Designing a nanobody against an excisionase-family protein

The target was a DNA-binding protein of the excisionase family from Paenibacillaceae, possibly just one domain of it. The binder was a 126-residue nanobody, numbered sequentially along its chain rather than by an antibody scheme.

Target sequence: MSLSEKNLLTVKEARSELFDNAISEYKLYEMLRQGELPAVKVGAKYLLRRSSIIEWMAAQEQSALAGK

Starting nanobody: QVQLQESGGGLVQAGGSLRLSCAASERISSFFAMGWFRQGPGKEREFAAAIFMGGDFTYYADSVKGRFTISRDNDKNTVYLQMNSLKPDDTAVYYCAALRITGVATADNPNDYNYWGQGTQVTVSS

The predicted pose of the binder on its target:
């Protein structure tokens, strides 16, 4: 696990840097509205932390493998 | 078990300054955010300021913007609230809180913070 400095990302930055633009901004906002991703809402914006999203992604992969 | 301990409260005249400290029993970099809330007599806790650990982003309530500055010292596991130009309306018990999330939280909602200190009284005389 990287010990690099923590990075706070906007939804657009996370989509580009962590999701490789593989999902739409619309879908990502929908996931945030439903509480499916770890994030903090600050005013009208969401802040996502790189390490938290990476851990979340790893958990999703394990859940998918367990489900077939 | 996370413990948060506030210090630095006291009595100050309007226009004066105080610096609050919040020492954590764990490394503060492990939290998503830490913040300060305050509760005046007979009121609900209200948000004052938050600092986010992944880039030093800060967020303030409109009522304190420009007067209060939140900061941190990771080596001392401590978050600070520098309060300047204090007004009688700033009189409250000030609580430190820490946020560690598994879903979506709202930065100014006290119900979304996981850990709380016991509070330190700030009294601003006119």
């Amino acid at each position: 696990m990287s010990l690099s400095e923590k990075n706070l990302l906007t939804v657009k930055e996370a989509r580009s840097e962590l999701f490789d633009n593989a999902i739409s901004e619309y879908k990502l906002y929908e996931m945030l509205r439903q509480g499916e991703l770890p994030a903090v809402k600050v005013g009208a914006k969401y802040l996502l932390r790189r390490s938290s999203i990476i851990e979340w992604m790893a958990a999703q992969e394990q859940s998918a493998l367990a489900g077939k | 078990q996370v413990q948060l301990q506030e210090s630095g409260g006291g009595l100050v005249q309007a226009g004066g300054s105080l610096r609050l400290s919040c020492a954590a029993s764990e490394r503060i970099s492990s939290f998503f955010a830490m913040g300060w809330f305050r509760q005046g007599p007979g009121k609900e806790r209200e948000f004052a300021a938050a600092i986010f650990m992944g880039g030093d982003f800060t967020y303030y309530a409109d009522s304190v913007k420009g007067r209060f500055t939140i900061s941190r010292d990771n080596d001392k596991n401590t978050v600070y609230l520098q309060m300047n130009s204090l007004k009688p309306d700033d009189t409250a018990v000030y609580y430190c809180a820490a946020l560690r999330i598994t879903g979506v939280a709202t930065a100014d909602n006290p119900n979304d913070y996981n850990y709380w200190g016991q509070g330190t009284q700030v009294t601003v005389s006119s």

The site centred on two target strands, A39 to V42 and K45 to L47, bordered by loop residues such as L8, P38 and R49 and by L32 in a helix. All structures and outcomes here were computed, and none was tested experimentally.

At the start, the nanobody's CDR3 loop ran along the first strand, with G103, A105 and A107 making backbone hydrogen bonds to target A39 and K41. Aromatic side chains from CDR1 and CDR2 covered target L8, V40, V42 and L47. Each variant was built on the best design so far, called the reference, and compared with it.

1. There was reason to expect that F32Y and F52I together made binding stronger. In CDR1, Y32 kept the old ring's contacts with target V40 and R49, traded L8 for A39, and added a hydrogen bond to the R49 backbone. In CDR2, I52 stayed on target V40 and V42 but exchanged L47 for L8. Binder L99 and A107 each lost some packing. The new hydrogen bond may have helped, though neither substitution was tried alone. Both entered the reference.

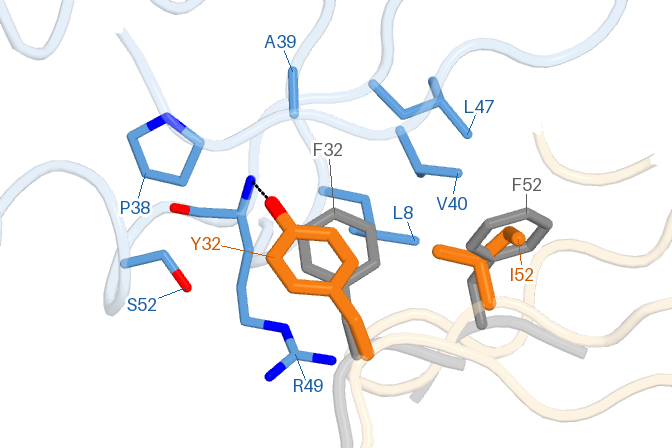
F32Y and F52I beside target L8, V40, L47 and R49, with old side chains gray, new ones orange and target residues blue. Throughout, dashed lines are the polar contacts of just the one model drawn; the text follows the consensus of the predictions, so the two can differ.

2. The variant with G103I and A105F was predicted to bind far less strongly than the reference. Both CDR3 positions had paired backbone to backbone with target A39, and A105 also with K41. Afterwards the nanobody could not be placed reliably. Such close pairing may leave little room for bulky side chains, and the reference stayed unchanged.

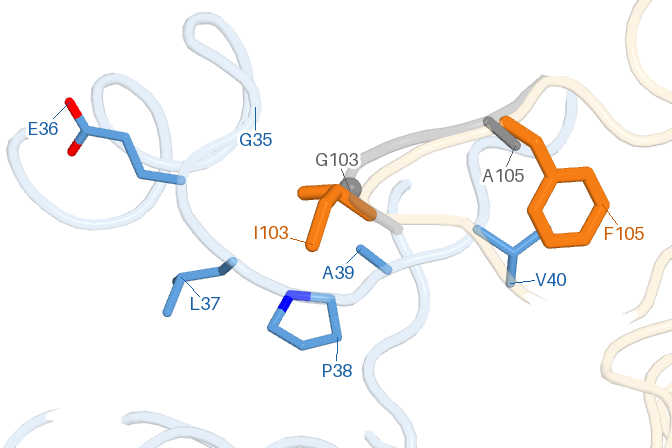
G103I and A105F near the target stretch from G35 to V40.

3. Once S29G and A107P were introduced, the modelled interaction weakened. Position 29 in CDR1 only grazed target R49 with either residue. P107 packed against target V40 and V42, but the backbone hydrogen bond to K41 disappeared, and binder I52 left V42. Proline has no amide hydrogen to donate, which offers a likely explanation. Neither substitution was kept.

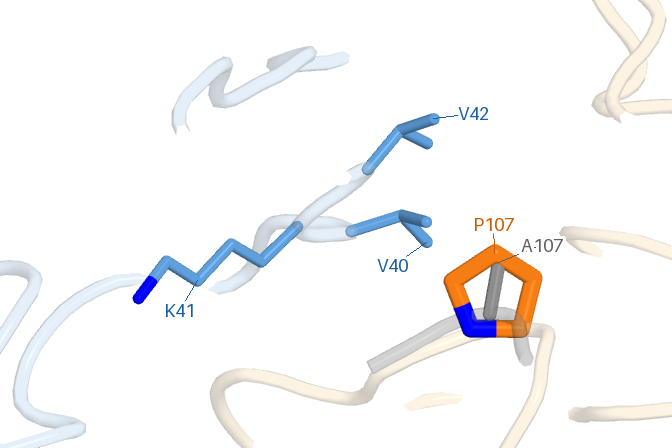
A107P beside target V40, K41 and V42.

4. The S29Y and F31N variant, modelled with the target, seemed a weaker binder. S29 had been at the fringe of target R49, while F31 had hydrogen-bonded to it through its own backbone. The variant had no dependable placement and was dropped. Asparagine could in principle make the same bond, so the contacts did not explain the result.

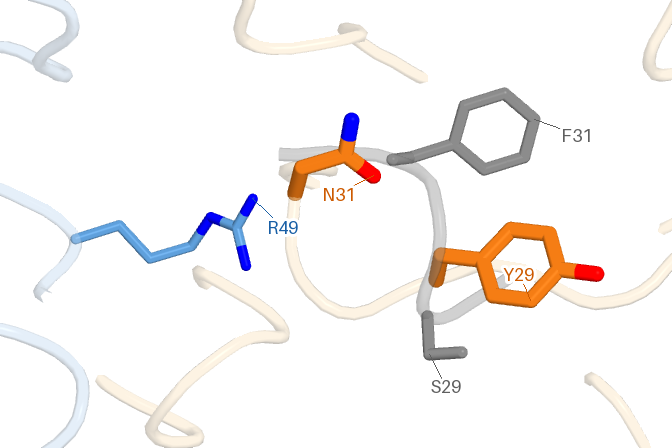
F31N and S29Y near target R49.

5. A107V with D108E was expected to strengthen binding. V107 preserved the backbone hydrogen bond to target K41 and added packing on V40 and V42. Valine suits an extended strand, and it apparently offered the packing seen with proline without sacrificing the bond. D108 had made no lasting contact, whereas the longer E108 hydrogen-bonded to the backbone of target G43. Binder V104 also gained target A39, while I52 lost V42. Either substitution could have driven the improvement, and both were carried forward.

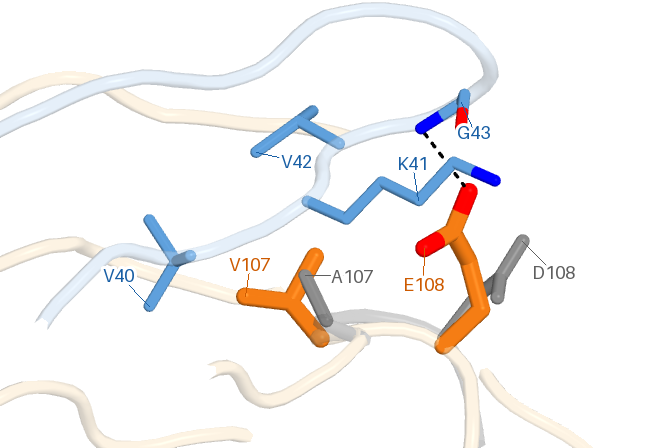
A107V and D108E along target V40 to G43.

6. With Y32D and F57V, the nanobody was predicted to bind about as strongly as the reference. D32 gave up the tyrosine's packing on target V40 and R49, but formed a salt bridge and a backbone hydrogen bond with R49. In CDR2, the smaller V57 held target L8 and L47 but not V42, which binder I52 regained. Binder V104 lost target A39. The charge pairing may have offset the lost packing, and the reference was retained.

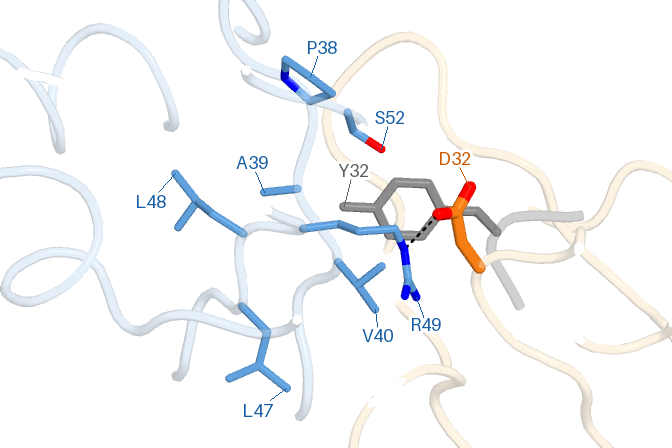
Y32D with target V40, R49 and their neighbours.

7. After Y32L and G55I went in, the computed interaction weakened sharply. Y32 had packed on target V40 and R49 and bonded to the R49 backbone, while G55 in CDR2 had only brushed target N7 and L8. No convincing complex emerged, and the pair was discarded. Leucine lacks a polar side chain for R49, and isoleucine may have strained a turn that relied on glycine's flexibility.

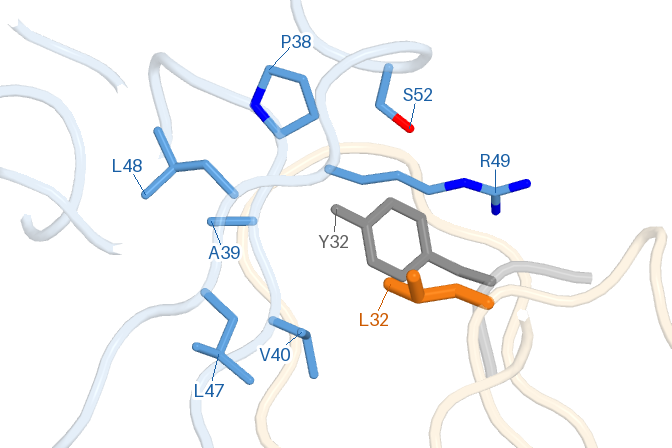
Y32L amid target P38 to V40 and L47 to R49.

8. In the model, the I52T and A105P variant seemed a much weaker binder. I52 had covered target L8 and V40, and A105 had paired with the backbone of A39 and K41. The variant's position was uncertain, and it was not kept. Proline would remove a hydrogen bond donor in the middle of the paired strand, while threonine would put a hydroxyl against a nonpolar patch.

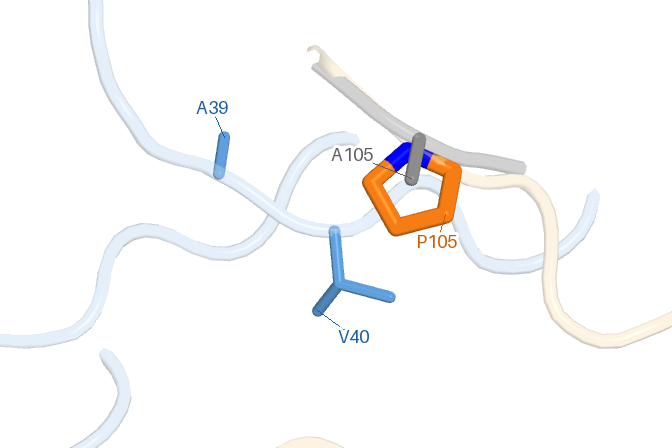
A105P next to target A39 and V40.

9. There was reason to expect much weaker binding from G55T and V107Y. G55 had sat lightly against target N7 and L8, and V107 had fitted against V40 and V42 while bonding to K41. No reliable arrangement was found, so the reference stood. Tyrosine may have been too large for that spot, but this was also the second setback involving a branched residue at binder position 55.

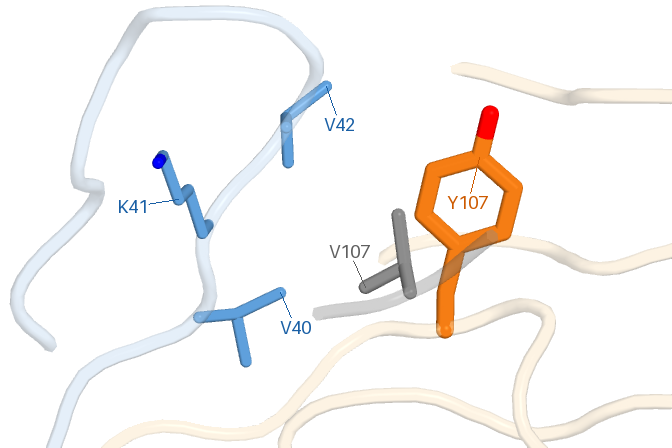
V107Y beside target V40, K41 and V42.

10. The variant carrying F57L and E108M was predicted to bind far less strongly than the reference. F57 had spanned target L8, V42 and L47, and E108 had reached the G43 backbone. Methionine lacks the carboxylate suited to that bond, but with no trustworthy model of the complex, the cause stayed unclear. Both substitutions were left behind.

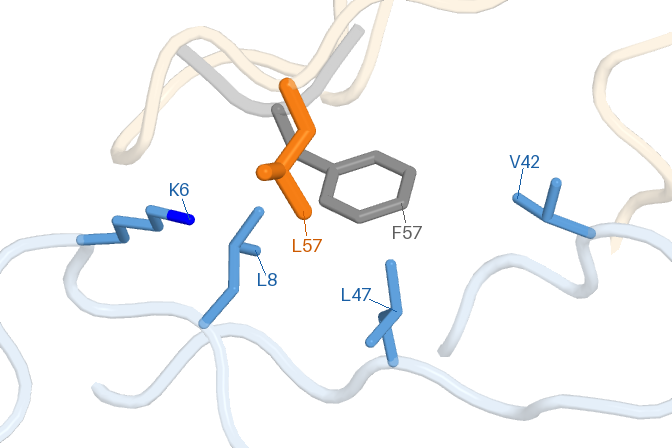
F57L near target K6, L8, V42 and L47.

11. Once F57L was combined with T106A, the predicted interaction again became much weaker. T106 in CDR3 had made only marginal contact with target K41, and the variant had no settled placement. Suspicion therefore fell on replacing F57 over target L8, V42 and L47, although threonine might also have supported the strand's shape. The reference did not change.

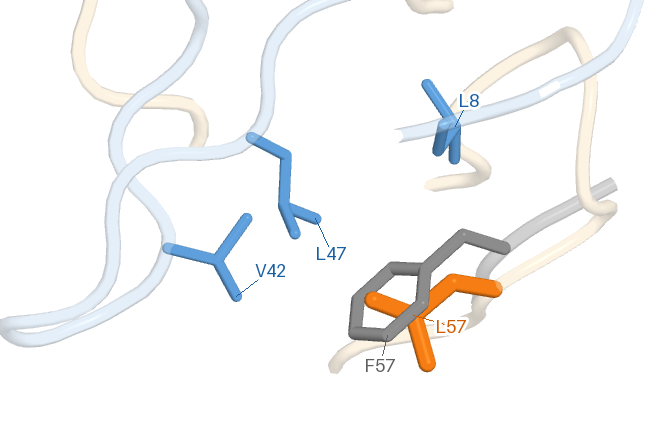
F57L against target L8, V42 and L47.

12. Modelled with the target, the Y32W and F57L variant appeared to bind far more weakly. It too lacked a reliable placement and was dropped. Tryptophan would add bulk beside target V40 and remove the tyrosine hydroxyl near R49. Leucine at binder position 57 had now fared badly with three different partners. Loss of the ring could not be the whole reason, since valine had been tolerated there alongside Y32D.

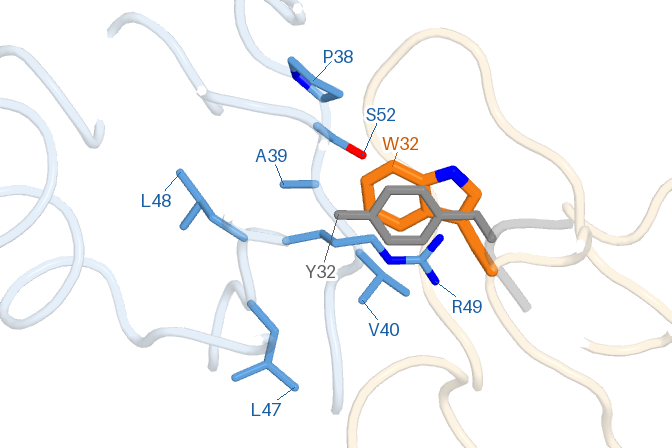
Y32W with target A39, V40, L47, R49 and nearby residues.

13. Y32S with G54Y was expected to make binding neither stronger nor weaker. S32 lost the tyrosine's hold on target R49 and scarcely reached V40. In CDR2, G54 had made a backbone hydrogen bond to target N7, whereas Y54 packed on L8 and R49. Binder M53 lost its bond to R49, and binder V104 and V107 lost packing on A39 and V40, respectively. The new ring may have compensated for the old one by covering R49, but the reference remained.

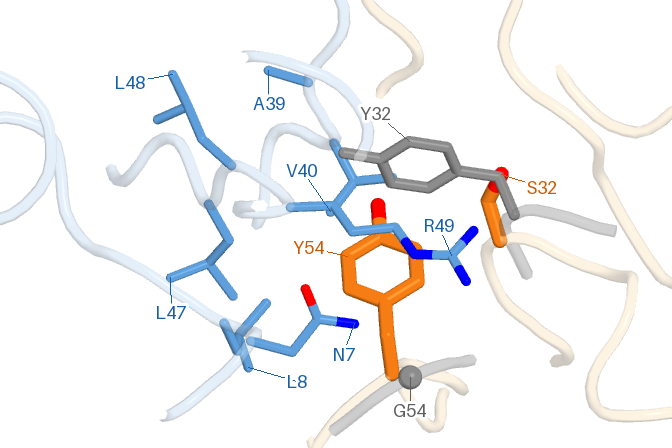
Y32S and G54Y around target N7, L8, V40 and R49.

14. The F31V and A105L variant was predicted to bind far less strongly than the reference. F31 had only skimmed target R49 in this reference, while A105 had paired with A39 and K41. The nanobody could not be positioned with confidence, and the pair was rejected. As with phenylalanine earlier, a large side chain at 105 may have obstructed the strand pairing, though F31V could also have contributed.

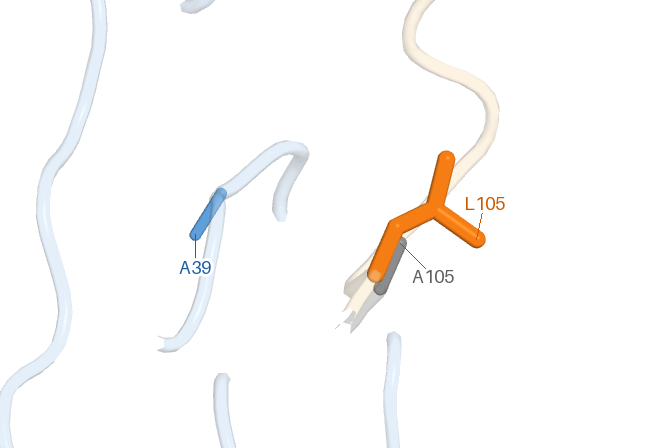
A105L beside target A39.

15. With F57Y and I101V in place, the modelled interaction strengthened. Y57 remained on target V42 and L47 but left L8. In CDR3, the shorter V101 kept target P38 and released A39. Binder I52 regained target V42, and binder M53 lost its backbone bond to R49. Tyrosine preserved a flat ring over the nonpolar patch, but the contacts gave no clear reason for the gain. Both substitutions joined the reference.

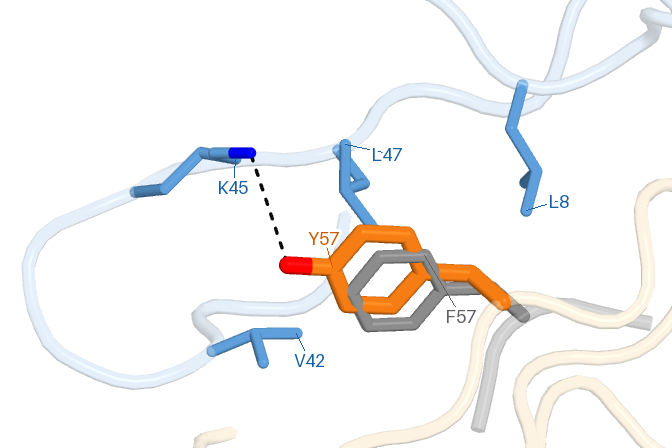
F57Y near target L8, V42, K45 and L47.

16. The G54A and A105S variant seemed a stronger binder in the model. G54 had been only loosely near target N7, L8 and R49, and A54 packed against all three, suggesting that its methyl filled a gap. S105, still small, maintained the backbone bonds to target A39 and K41. Binder Y57 regained target L8 and V101 regained A39, while binder F31 lost a backbone bond to R49 and I52 left V42. Both substitutions were kept, their separate effects unknown.

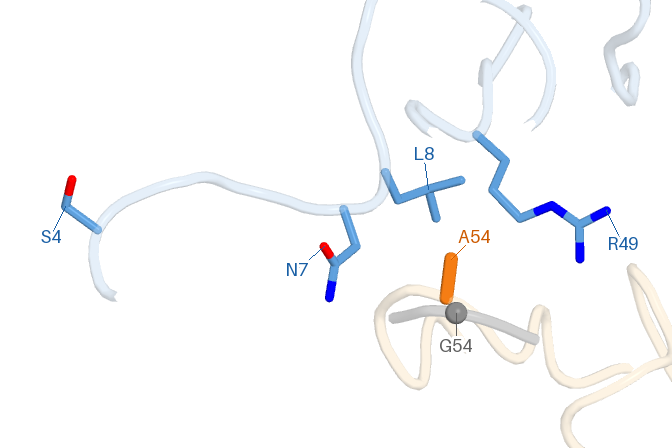
G54A beside target S4, N7, L8 and R49.

The best design overall was variant 16, carrying F32Y, F52I, G54A, F57Y, I101V, A105S, A107V and D108E. It was predicted to bind far better than the starting nanobody, although confidence in its modelled interface was only moderate.

Final nanobody: QVQLQESGGGLVQAGGSLRLSCAASERISSFYAMGWFRQGPGKEREFAAAIIMAGDYTYYADSVKGRFTISRDNDKNTVYLQMNSLKPDDTAVYYCAALRVTGVSTVENPNDYNYWGQGTQVTVSS

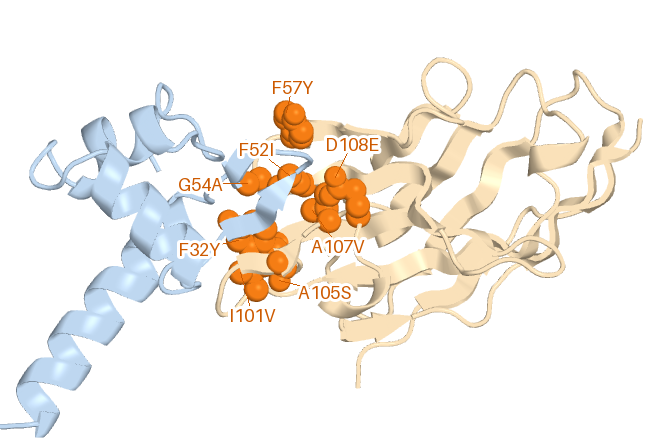
The whole final complex, with the target pale blue, the binder pale orange and side chains that differ from the start as orange spheres.

For this target, the predictions favored a CDR3 strand paired with the backbone of A39 and K41 through binder positions 103, 105 and 107. That meant glycine at 103, a small alanine or serine at 105, and a compact valine at 107 against target V40 and V42. On either side, binder V101 and V104 covered the surface around target P38 and L32, and E108 reached the G43 backbone.

They also favored nonpolar cover for target L8, V40, V42 and L47, supplied by binder I52, Y57 and Y59, with A54 tucked against target N7, L8 and R49. Tyrosine at binder position 32 combined packing with a hydrogen bond to target R49, though aspartate and serine were tolerated alongside other changes. The predictions argued against proline or bulky residues in the paired strand, branched replacements for binder G55, and leucine at 57. Because substitutions always came in pairs, these preferences remained inferences, best supported where a pattern recurred.